Researcher: The target is a FeoA family protein from Thermodesulfobacteriota.

Target sequence: MTTNINLSNVCVGRSYCILGYELETSEYAQKLRKMGFVEGTPIELAPIKISDPMIFQIRGSRVALRKIEAKQIKVGEL

Starting antibody Fv, numbered sequentially along each chain: VH: QVKLVQSGAEVKKPGASVKVSCKASGYTSTDVIIAWVRQAPGQGLEWIGEIIPVVGFTNYAQKFQGRATMTADTSTSTVYMELSSLRSEDTAVYYCARHDDSDDGMAVWGQGTTVTVSS VL: DIQMTQSPSSLSASVGDRVTITCQASQDVINLVNWYQQKPGKAPKLLIYYADNLQSGVPSRFSGSGSGTDYTFTISSLQPEDIATYYCQQFLLMQVTFGGGTKVEIK

The two are predicted to dock like this:
Amino acid sequence: MTTNINLSNVCVGRSYCILGYELETSEYAQKLRKMGFVEGTPIELAPIKISDPMIFQIRGSRVALRKIEAKQIKVGEL
Amino acid sequence: QVKLVQSGAEVKKPGASVKVSCKASGYTSTDVIIAWVRQAPGQGLEWIGEIIPVVGFTNYAQKFQGRATMTADTSTSTVYMELSSLRSEDTAVYYCARHDDSDDGMAVWGQGTTVTVSS
Amino acid sequence: DIQMTQSPSSLSASVGDRVTITCQASQDVINLVNWYQQKPGKAPKLLIYYADNLQSGVPSRFSGSGSGTDYTFTISSLQPEDIATYYCQQFLLMQVTFGGGTKVEIK
Repeated sequence: MTTNINLSNVCVGRSYCILGYELETSEYAQKLRKMGFVEGTPIELAPIKISDPMIFQIRGSRVALRKIEAKQIKVGEL
Repeated sequence: QVKLVQSGAEVKKPGASVKVSCKASGYTSTDVIIAWVRQAPGQGLEWIGEIIPVVGFTNYAQKFQGRATMTADTSTSTVYMELSSLRSEDTAVYYCARHDDSDDGMAVWGQGTTVTVSS
Repeated sequence: DIQMTQSPSSLSASVGDRVTITCQASQDVINLVNWYQQKPGKAPKLLIYYADNLQSGVPSRFSGSGSGTDYTFTISSLQPEDIATYYCQQFLLMQVTFGGGTKVEIK
């Protein structure tokens, strides 16, 4: 049994990788991939006090997502 | 109850810069996003960008990259938006607006600051 | 950038009429759509957030619906105080675009 979590459920101090998307529309997935949310890419939650939007460290950049957006992104713990 | 109070009207010449302030009063929270939206006379709403003051995270519309700069002074609960290289088409009312971690959009708006750019 | 095509640009209706305003996004915005009312000389007022949630203190005659690229704002029974310009707004991936606005008048 593989337990998939989404990006809205990740914890500070742990590393994750992108596994896919809940909605695989070409436009939405393409936009996320342009921002660096490509399958296999490592991602970490930034250690800051704000709960929404969530701020992530990915590919050397900081990217903000609303929790409802982060729920669309499947991740696995590394 | 949160209120956003903006600085007063500005008259500027083309090529100058303007810096508009937006001060939160009443209730102050570190978990806020302050957005800036402008409206030229007779025109619609245009988003400039936003700042998350507690961490200094800024996010600008592509059109304003390189011209708009947002900063915050958390000790005074004030954010600033500076627009450089002003042109006549920058004449507008500039609003700050707040949304918080409740995800309810831009629920609190400042009164607006009129910026007039004329030669 | 995601474009929001709002229609109509203006409309006139009688008190009591059902008014419908639409916004079409240039791509799927996953219900990240808000609706604002603006009266002349005033700051915008949030009415609807996340496509279909009524903001606190907003009369129940206002509603929103839609999904994907197509979003609808409805006033079930137009009142005189509803004369205003209405704007849709998308905020996918923390980038904001407003629709062009719809001016609502009483005929």

Modeller: Every structure and outcome here is computed, and none rests on measurement.

Researcher: How would VH Phe57 to Arg, together with VL Leu32 to Arg, change the interaction?

Modeller: It would weaken it greatly, the prediction says. In the starting design, VH Phe57 in CDR-H2 lies against target Arg62 and Ala64, and VL Leu32 in CDR-L1 meets target Glu69. The variant has no reliable placement. Repulsion from Arg62 is conceivable, but either substitution could be responsible.

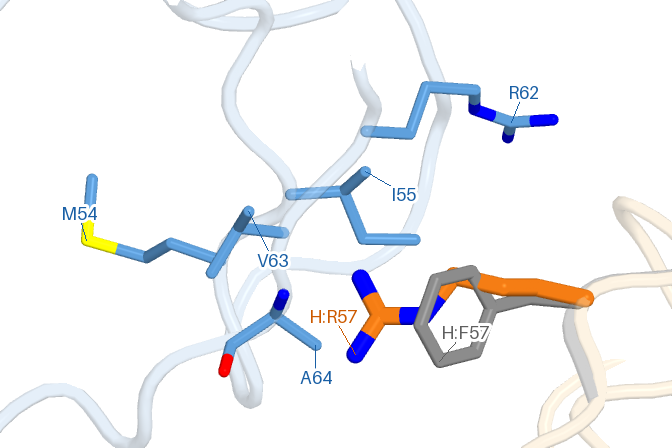
VH Phe57 to Arg, overlaid on the earlier pose near target Arg62 and Ala64, with the old side chain gray, the new orange and target residues blue. These views use one predicted model apiece and draw its polar contacts as dashes; the text counts only contacts that most of the models share.

Researcher: What would you expect VH Asp104 to Pro to do to binding strength?

Modeller: Probably strengthen it. The aspartate in CDR-H3 makes no lasting contact, whereas proline rests against target Arg66. Proline also restricts the backbone, which may steady the loop. This variant becomes the template, the best design so far, on which further substitutions are made and judged.

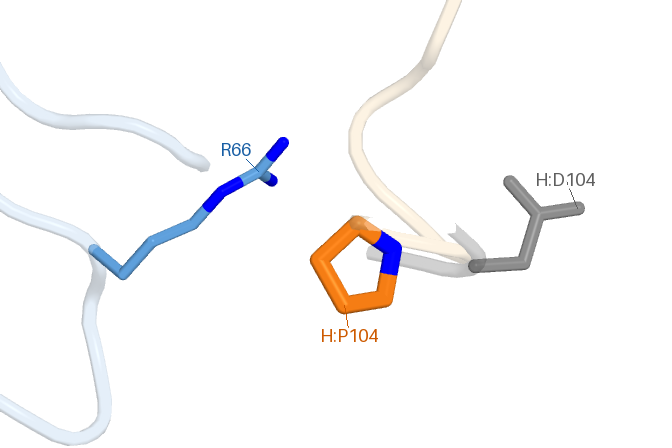
VH Asp104 to Pro beside target Arg66, with the old binder overlaid on the new pose.

Researcher: VL Leu32 to Trp: keep or toss?

Modeller: Toss; predicted binding worsens sharply. Leucine sits against target Glu69, and with tryptophan the complex cannot be placed with confidence. The large indole may be too bulky here.

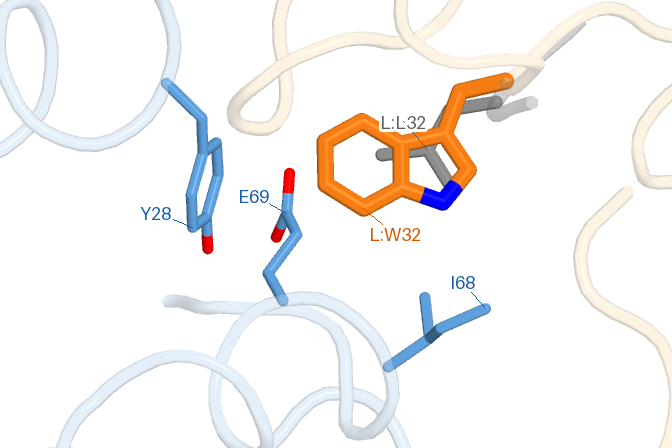
VL Leu32 to Trp near target Tyr28, Ile68 and Glu69.

Researcher: True or false: VH Phe57 to Ile with VH Pro104 to Glu would cost some binding.

Modeller: False; predicted binding is about the same. Isoleucine keeps target Ile55 and Arg62 but misses Ala64, and glutamate gives up proline's contact with target Arg66. Other contacts come and go, and new ones from VL to target Lys31 and Ile68 may compensate. The template stays.

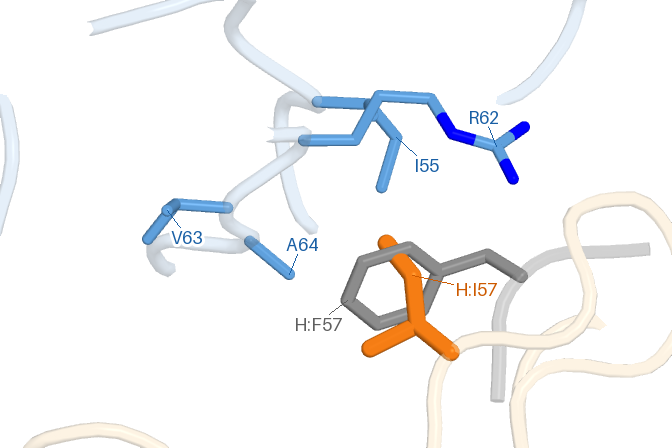
VH Phe57 to Ile near target Ile55, Arg62 and Ala64.

Researcher: How would VH Asp31 to Tyr and VH Val54 to Pro affect the interaction?

Modeller: They likely wouldn't change it much. In CDR-H1, aspartate only grazes target Ile50, while tyrosine lies against Ile50 and Lys49 and hydrogen-bonds to the Lys49 backbone. In CDR-H2, proline loses valine's contact with Ile50. Gain and loss may cancel, and neither substitution is carried forward.

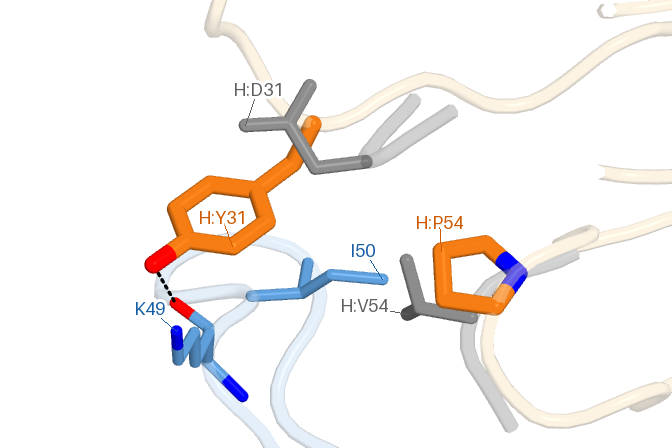
VH Asp31 to Tyr and VH Val54 to Pro near target Lys49 and Ile50.

Researcher: What do you expect from VH Phe57 to Tyr?

Modeller: Probably no real change in binding. The ring still covers target Arg62 and Ala64, trades Ile55 for Val63, and adds a hydrogen bond to the Ala64 backbone. That bond may only repay the cost of taking a hydroxyl out of water. The template keeps phenylalanine.

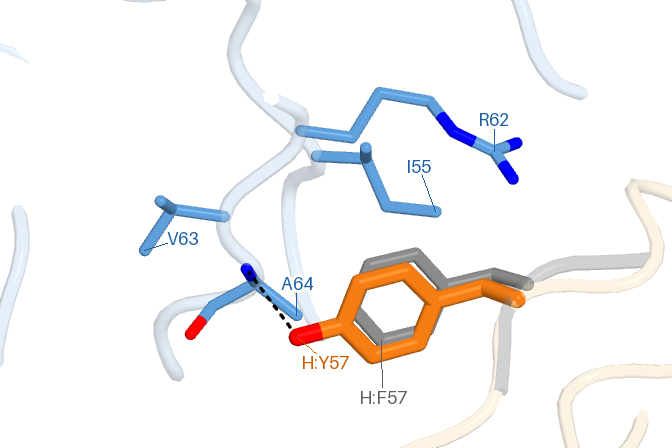
VH Phe57 to Tyr near target Ile55, Arg62, Val63 and Ala64.

Researcher: VL Leu32 to Lys with VL Tyr50 to Thr: keep or toss?

Modeller: Toss; modelled binding worsens. Leucine touches target Glu69 and the CDR-L2 tyrosine touches target Ile68, but neither replacement holds a contact. Despite its opposite charge, lysine forms no salt bridge with Glu69. The binder also shifts, and VH His99 loses its hydrogen bond to target Arg66.

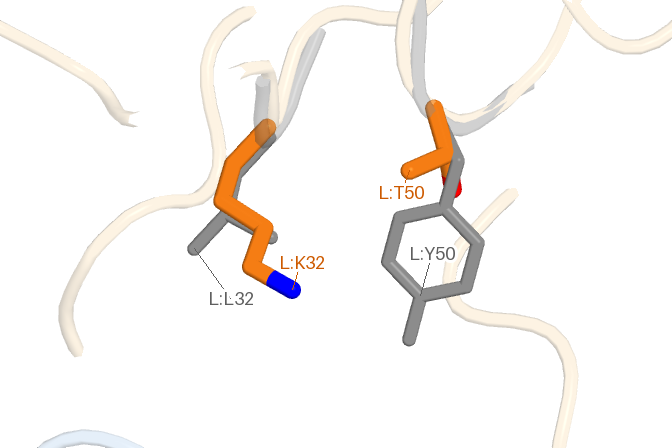
VL Leu32 to Lys and VL Tyr50 to Thr, with the old binder overlaid on the new pose and no target residue close enough to draw.

Researcher: True or false: VL Ile30 to Arg would cost some binding.

Modeller: False; it is predicted to gain binding. Isoleucine in CDR-L1 contacts target Tyr28 and Glu69. Arginine keeps Tyr28, gives up Glu69, reaches Leu23 and Gln72, and hydrogen-bonds to Gln72. A long chain with a polar tip seems to suit this mixed surface, even though neighbouring VL residues lose hold of target Glu27. Arg30 joins the template.

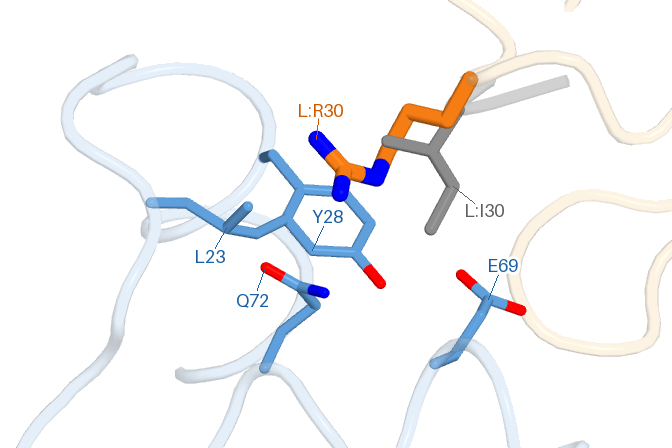
VL Ile30 to Arg near target Leu23, Tyr28, Glu69 and Gln72.

Researcher: How would VL Arg30 to Tyr with VL Leu32 to His change the interaction?

Modeller: They are predicted to weaken it. Tyrosine stays on target Tyr28 and hydrogen-bonds to its backbone, but loses Leu23 and Gln72. Histidine adds a hydrogen bond to target Glu69. CDR-H3 gains bonds to the target's Ser51 and Asp52 backbone while losing one to Arg66. The new hydrogen bonds apparently fail to make up for the losses, and the template stands.

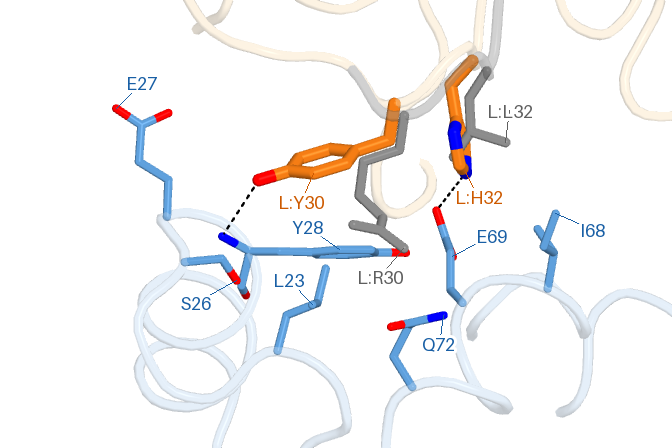
VL Arg30 to Tyr and VL Leu32 to His near target Leu23, Tyr28, Glu69 and Gln72.

Researcher: What would you expect VL Leu93 to Tyr to do?

Modeller: Probably weaken binding a great deal. This CDR-L3 leucine nestles among target Tyr28, Lys31, Met35 and Glu69, with its backbone hydrogen-bonded to Glu69. Tyrosine keeps that bond but no longer fits against Met35 or Glu69, and VL Arg30 lets go of target Gln72. A flat, polar-tipped ring may be the wrong shape, so leucine stays.

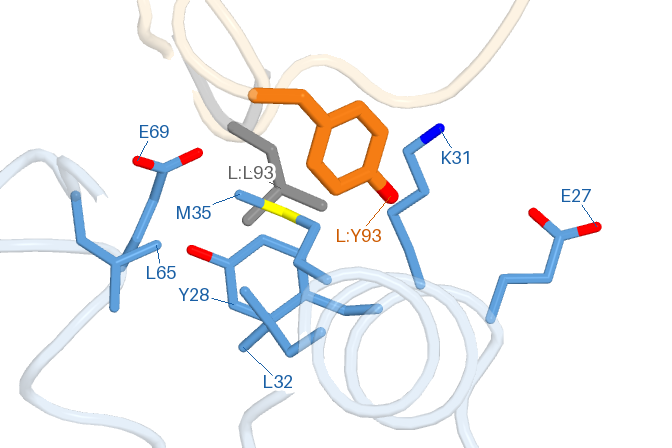
VL Leu93 to Tyr near target Tyr28, Lys31, Met35 and Glu69.

Researcher: VH Pro104 to Val with VL Leu93 to Trp: keep or toss?

Modeller: Toss; computed binding worsens. Valine meets target Asp52, where proline, in this template, just brushes Arg66. Tryptophan keeps all of leucine's partners and adds target Leu32 and Leu65. However, the hydrogen bonds from VH His99 to target Arg66 and from VL Arg30 to target Gln72 disappear. Wider contact at one spot may come at the expense of the fit elsewhere.

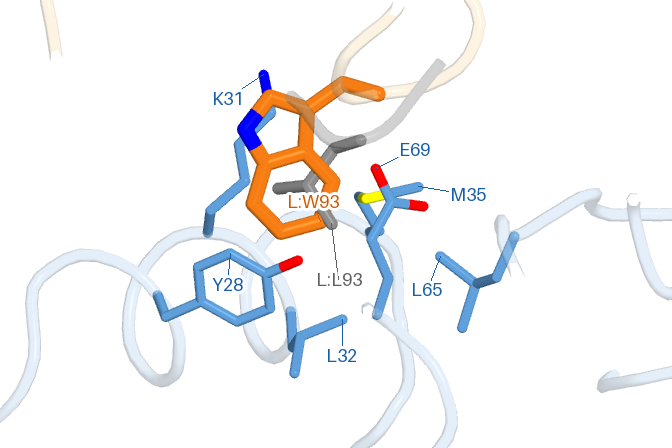
VL Leu93 to Trp near target Tyr28, Leu32, Met35 and Leu65.

Researcher: True or false: VL Leu93 to Val would cost some binding.

Modeller: True, binding is predicted to fall. Valine retains target Tyr28, Lys31, Met35 and the backbone hydrogen bond, but no longer nestles against Glu69. Other binder residues lose target Ile55, Leu65 and Ile68. The shorter side chain may underfill the site, and the template is unchanged.

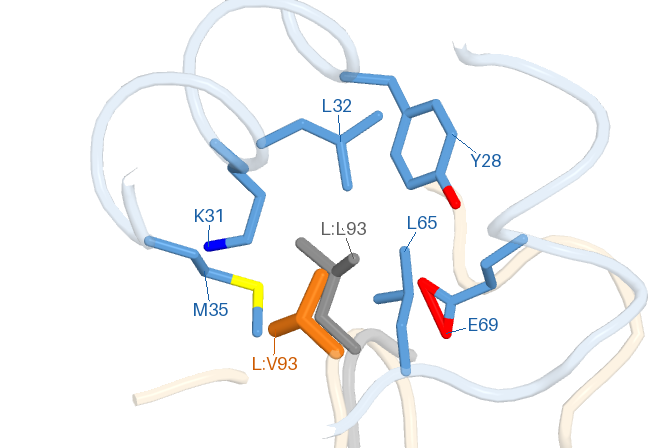
VL Leu93 to Val near target Tyr28, Lys31, Met35 and Glu69.

Researcher: How would VL Leu93 to Thr change the interaction?

Modeller: It would weaken it severely in the model. All of leucine's contacts go, including the backbone bond, leaving a faint touch on target Arg66. The binder moves, and VL Arg30 loses target Tyr28 and its bond to Gln72. Threonine resembles valine in shape, so its larger penalty suggests that a hydroxyl is unwelcome here. Leucine remains.

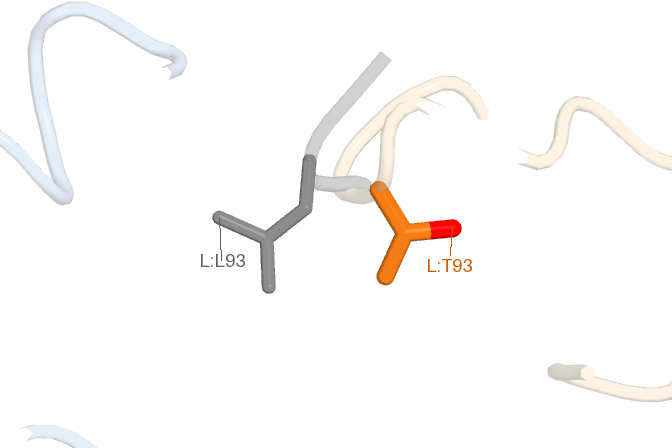
VL Leu93 to Thr, with the old binder overlaid on the new pose and no target residue close enough to draw.

Researcher: What do you expect from VL Tyr50 to Asp with VL Leu93 to Trp?

Modeller: Probably weaker binding. Aspartate loses tyrosine's contact with target Ile68. Tryptophan again extends to target Leu32 and Leu65, and again the hydrogen bonds to target Arg66 and Gln72 vanish. The repetition suggests that tryptophan disturbs them, though neither round tests it alone. Both substitutions are dropped.

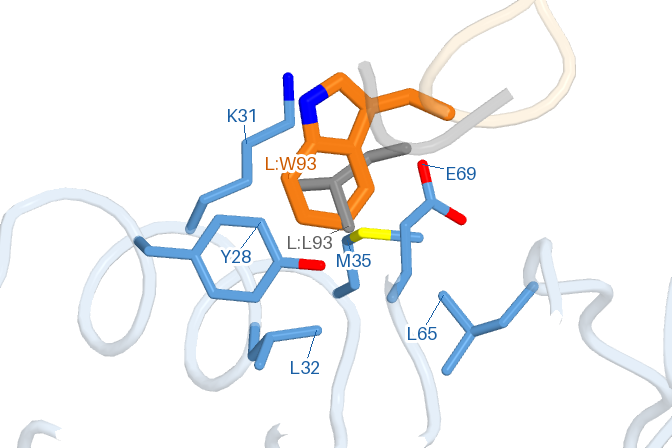
VL Leu93 to Trp near target Lys31, Leu32, Leu65 and Glu69.

Researcher: VL Arg30 to Ile with VL Leu32 to Lys: keep or toss?

Modeller: Toss; predicted binding is far worse. The pair removes the arginine that bonds to target Gln72 and the leucine beside target Glu69, and no dependable pose emerges. Earlier templates accommodate Ile30, which casts suspicion on lysine, but its share is not isolated.

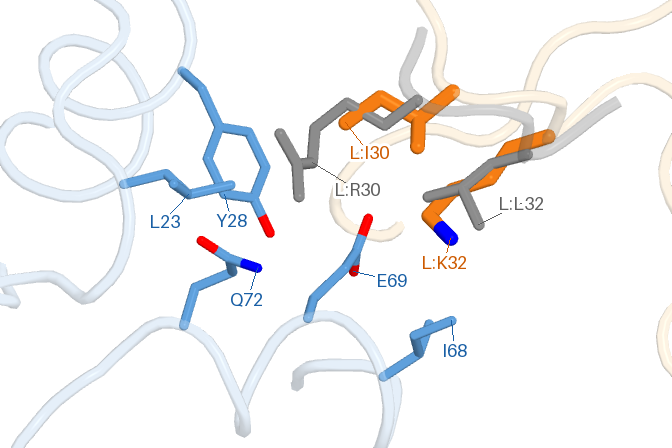
VL Arg30 to Ile and VL Leu32 to Lys near target Tyr28, Glu69 and Gln72.

Researcher: True or false: VL Leu92 to Phe with VL Leu93 to Ile would cost some binding.

Modeller: True, and the predicted loss is large. Both leucines lean on target Tyr28, and Leu93 also reaches Lys31, Met35 and Glu69. The variant's placement is too uncertain for contacts to explain the loss. Extra bulk at 92 or branching near the backbone at 93 could spoil the fit. Neither is adopted.

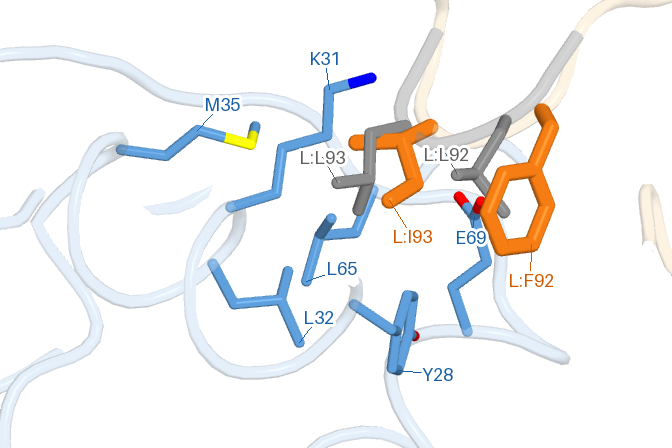
VL Leu92 to Phe and VL Leu93 to Ile near target Tyr28, Lys31 and Met35.

Researcher: How would VH Phe57 to Trp with VL Gln27 to Phe change the interaction?

Modeller: They are expected to strengthen it. Tryptophan loses target Ile55 but still covers Arg62 and Ala64, and hydrogen-bonds to the Arg62 backbone. In CDR-L1, glutamine only skims target Glu27 and Lys31, while phenylalanine settles against both and against Tyr28, plausibly covering their nonpolar portions. The credit cannot be divided, and both enter the template.

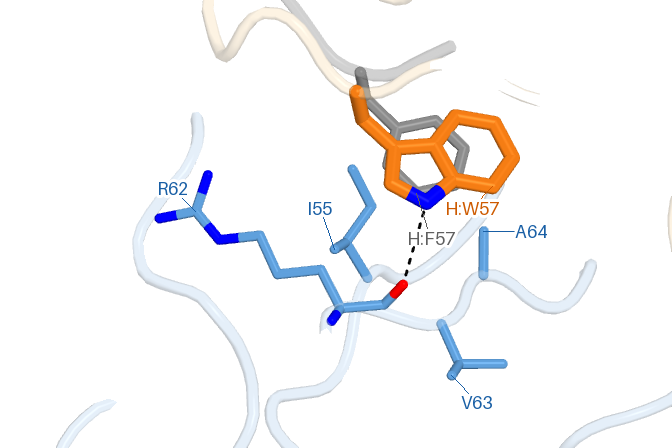
VH Phe57 to Trp near target Ile55, Arg62 and Ala64.

Researcher: What would you expect VL Leu32 to Phe to do?

Modeller: Probably weaken binding. Phenylalanine keeps target Glu69 and adds Ile68, but VL Phe27 loses target Tyr28, VL Arg30 fits less closely against Gln72, and VL Met94 loses Leu65. As with tryptophan here, a ring may crowd the interface. The template keeps leucine.

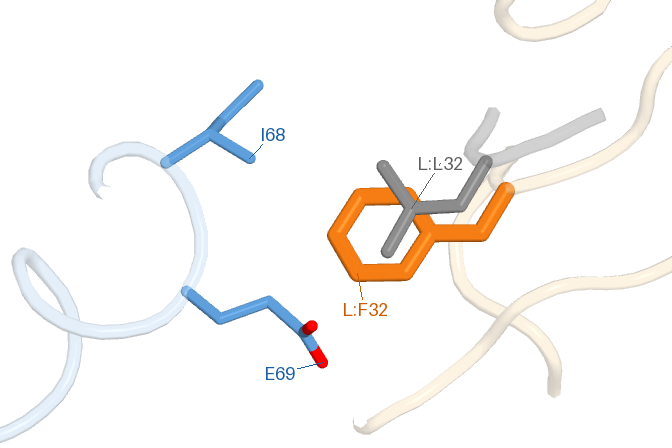
VL Leu32 to Phe near target Ile68 and Glu69.

Researcher: Which design is best overall?

Modeller: The one carrying VH Phe57 to Trp, VH Asp104 to Pro, VL Gln27 to Phe and VL Ile30 to Arg. It has a confidently modelled interface and is predicted to bind far better than the start.

Its sequence is: VH: QVKLVQSGAEVKKPGASVKVSCKASGYTSTDVIIAWVRQAPGQGLEWIGEIIPVVGWTNYAQKFQGRATMTADTSTSTVYMELSSLRSEDTAVYYCARHDDSDPGMAVWGQGTTVTVSS VL: DIQMTQSPSSLSASVGDRVTITCQASFDVRNLVNWYQQKPGKAPKLLIYYADNLQSGVPSRFSGSGSGTDYTFTISSLQPEDIATYYCQQFLLMQVTFGGGTKVEIK

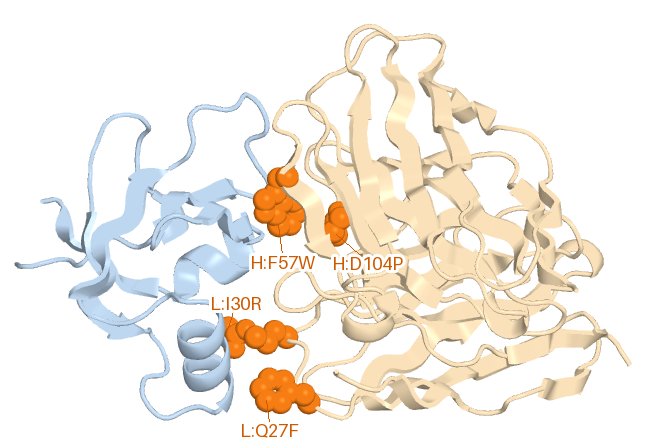
The final complex, with the target pale blue, the binder pale orange and side chains that differ from the start as orange spheres.

Researcher: What does this target want from a binder?

Modeller: On the target's helices, the predictions favor leucine at VL 93, against Tyr28, Lys31, Met35 and Glu69, and leucine at VL 32, beside Glu69. Around them, they favor a long hydrogen-bonding arginine at VL 30 for Gln72, with VL Leu92 and VL Phe27 on Tyr28 and VL Tyr50 on Ile68.

On the target's strands, VH 57 tolerates several largely hydrophobic side chains near Arg62, and the best design has tryptophan, introduced together with VL Phe27. VL Met94 covers target Pro53, Ala64 and Leu65, and proline is favored over aspartate at VH 104, beside target Arg66.

The predictions argue against aromatic, shorter or polar side chains at VL 93 and large rings at VL 32. Positive charge at VL 32 also fares poorly, though it appears only in paired substitutions. Above all, they disfavor gaining contacts at one position while loosening the hold on target Tyr28, Arg66 or Gln72.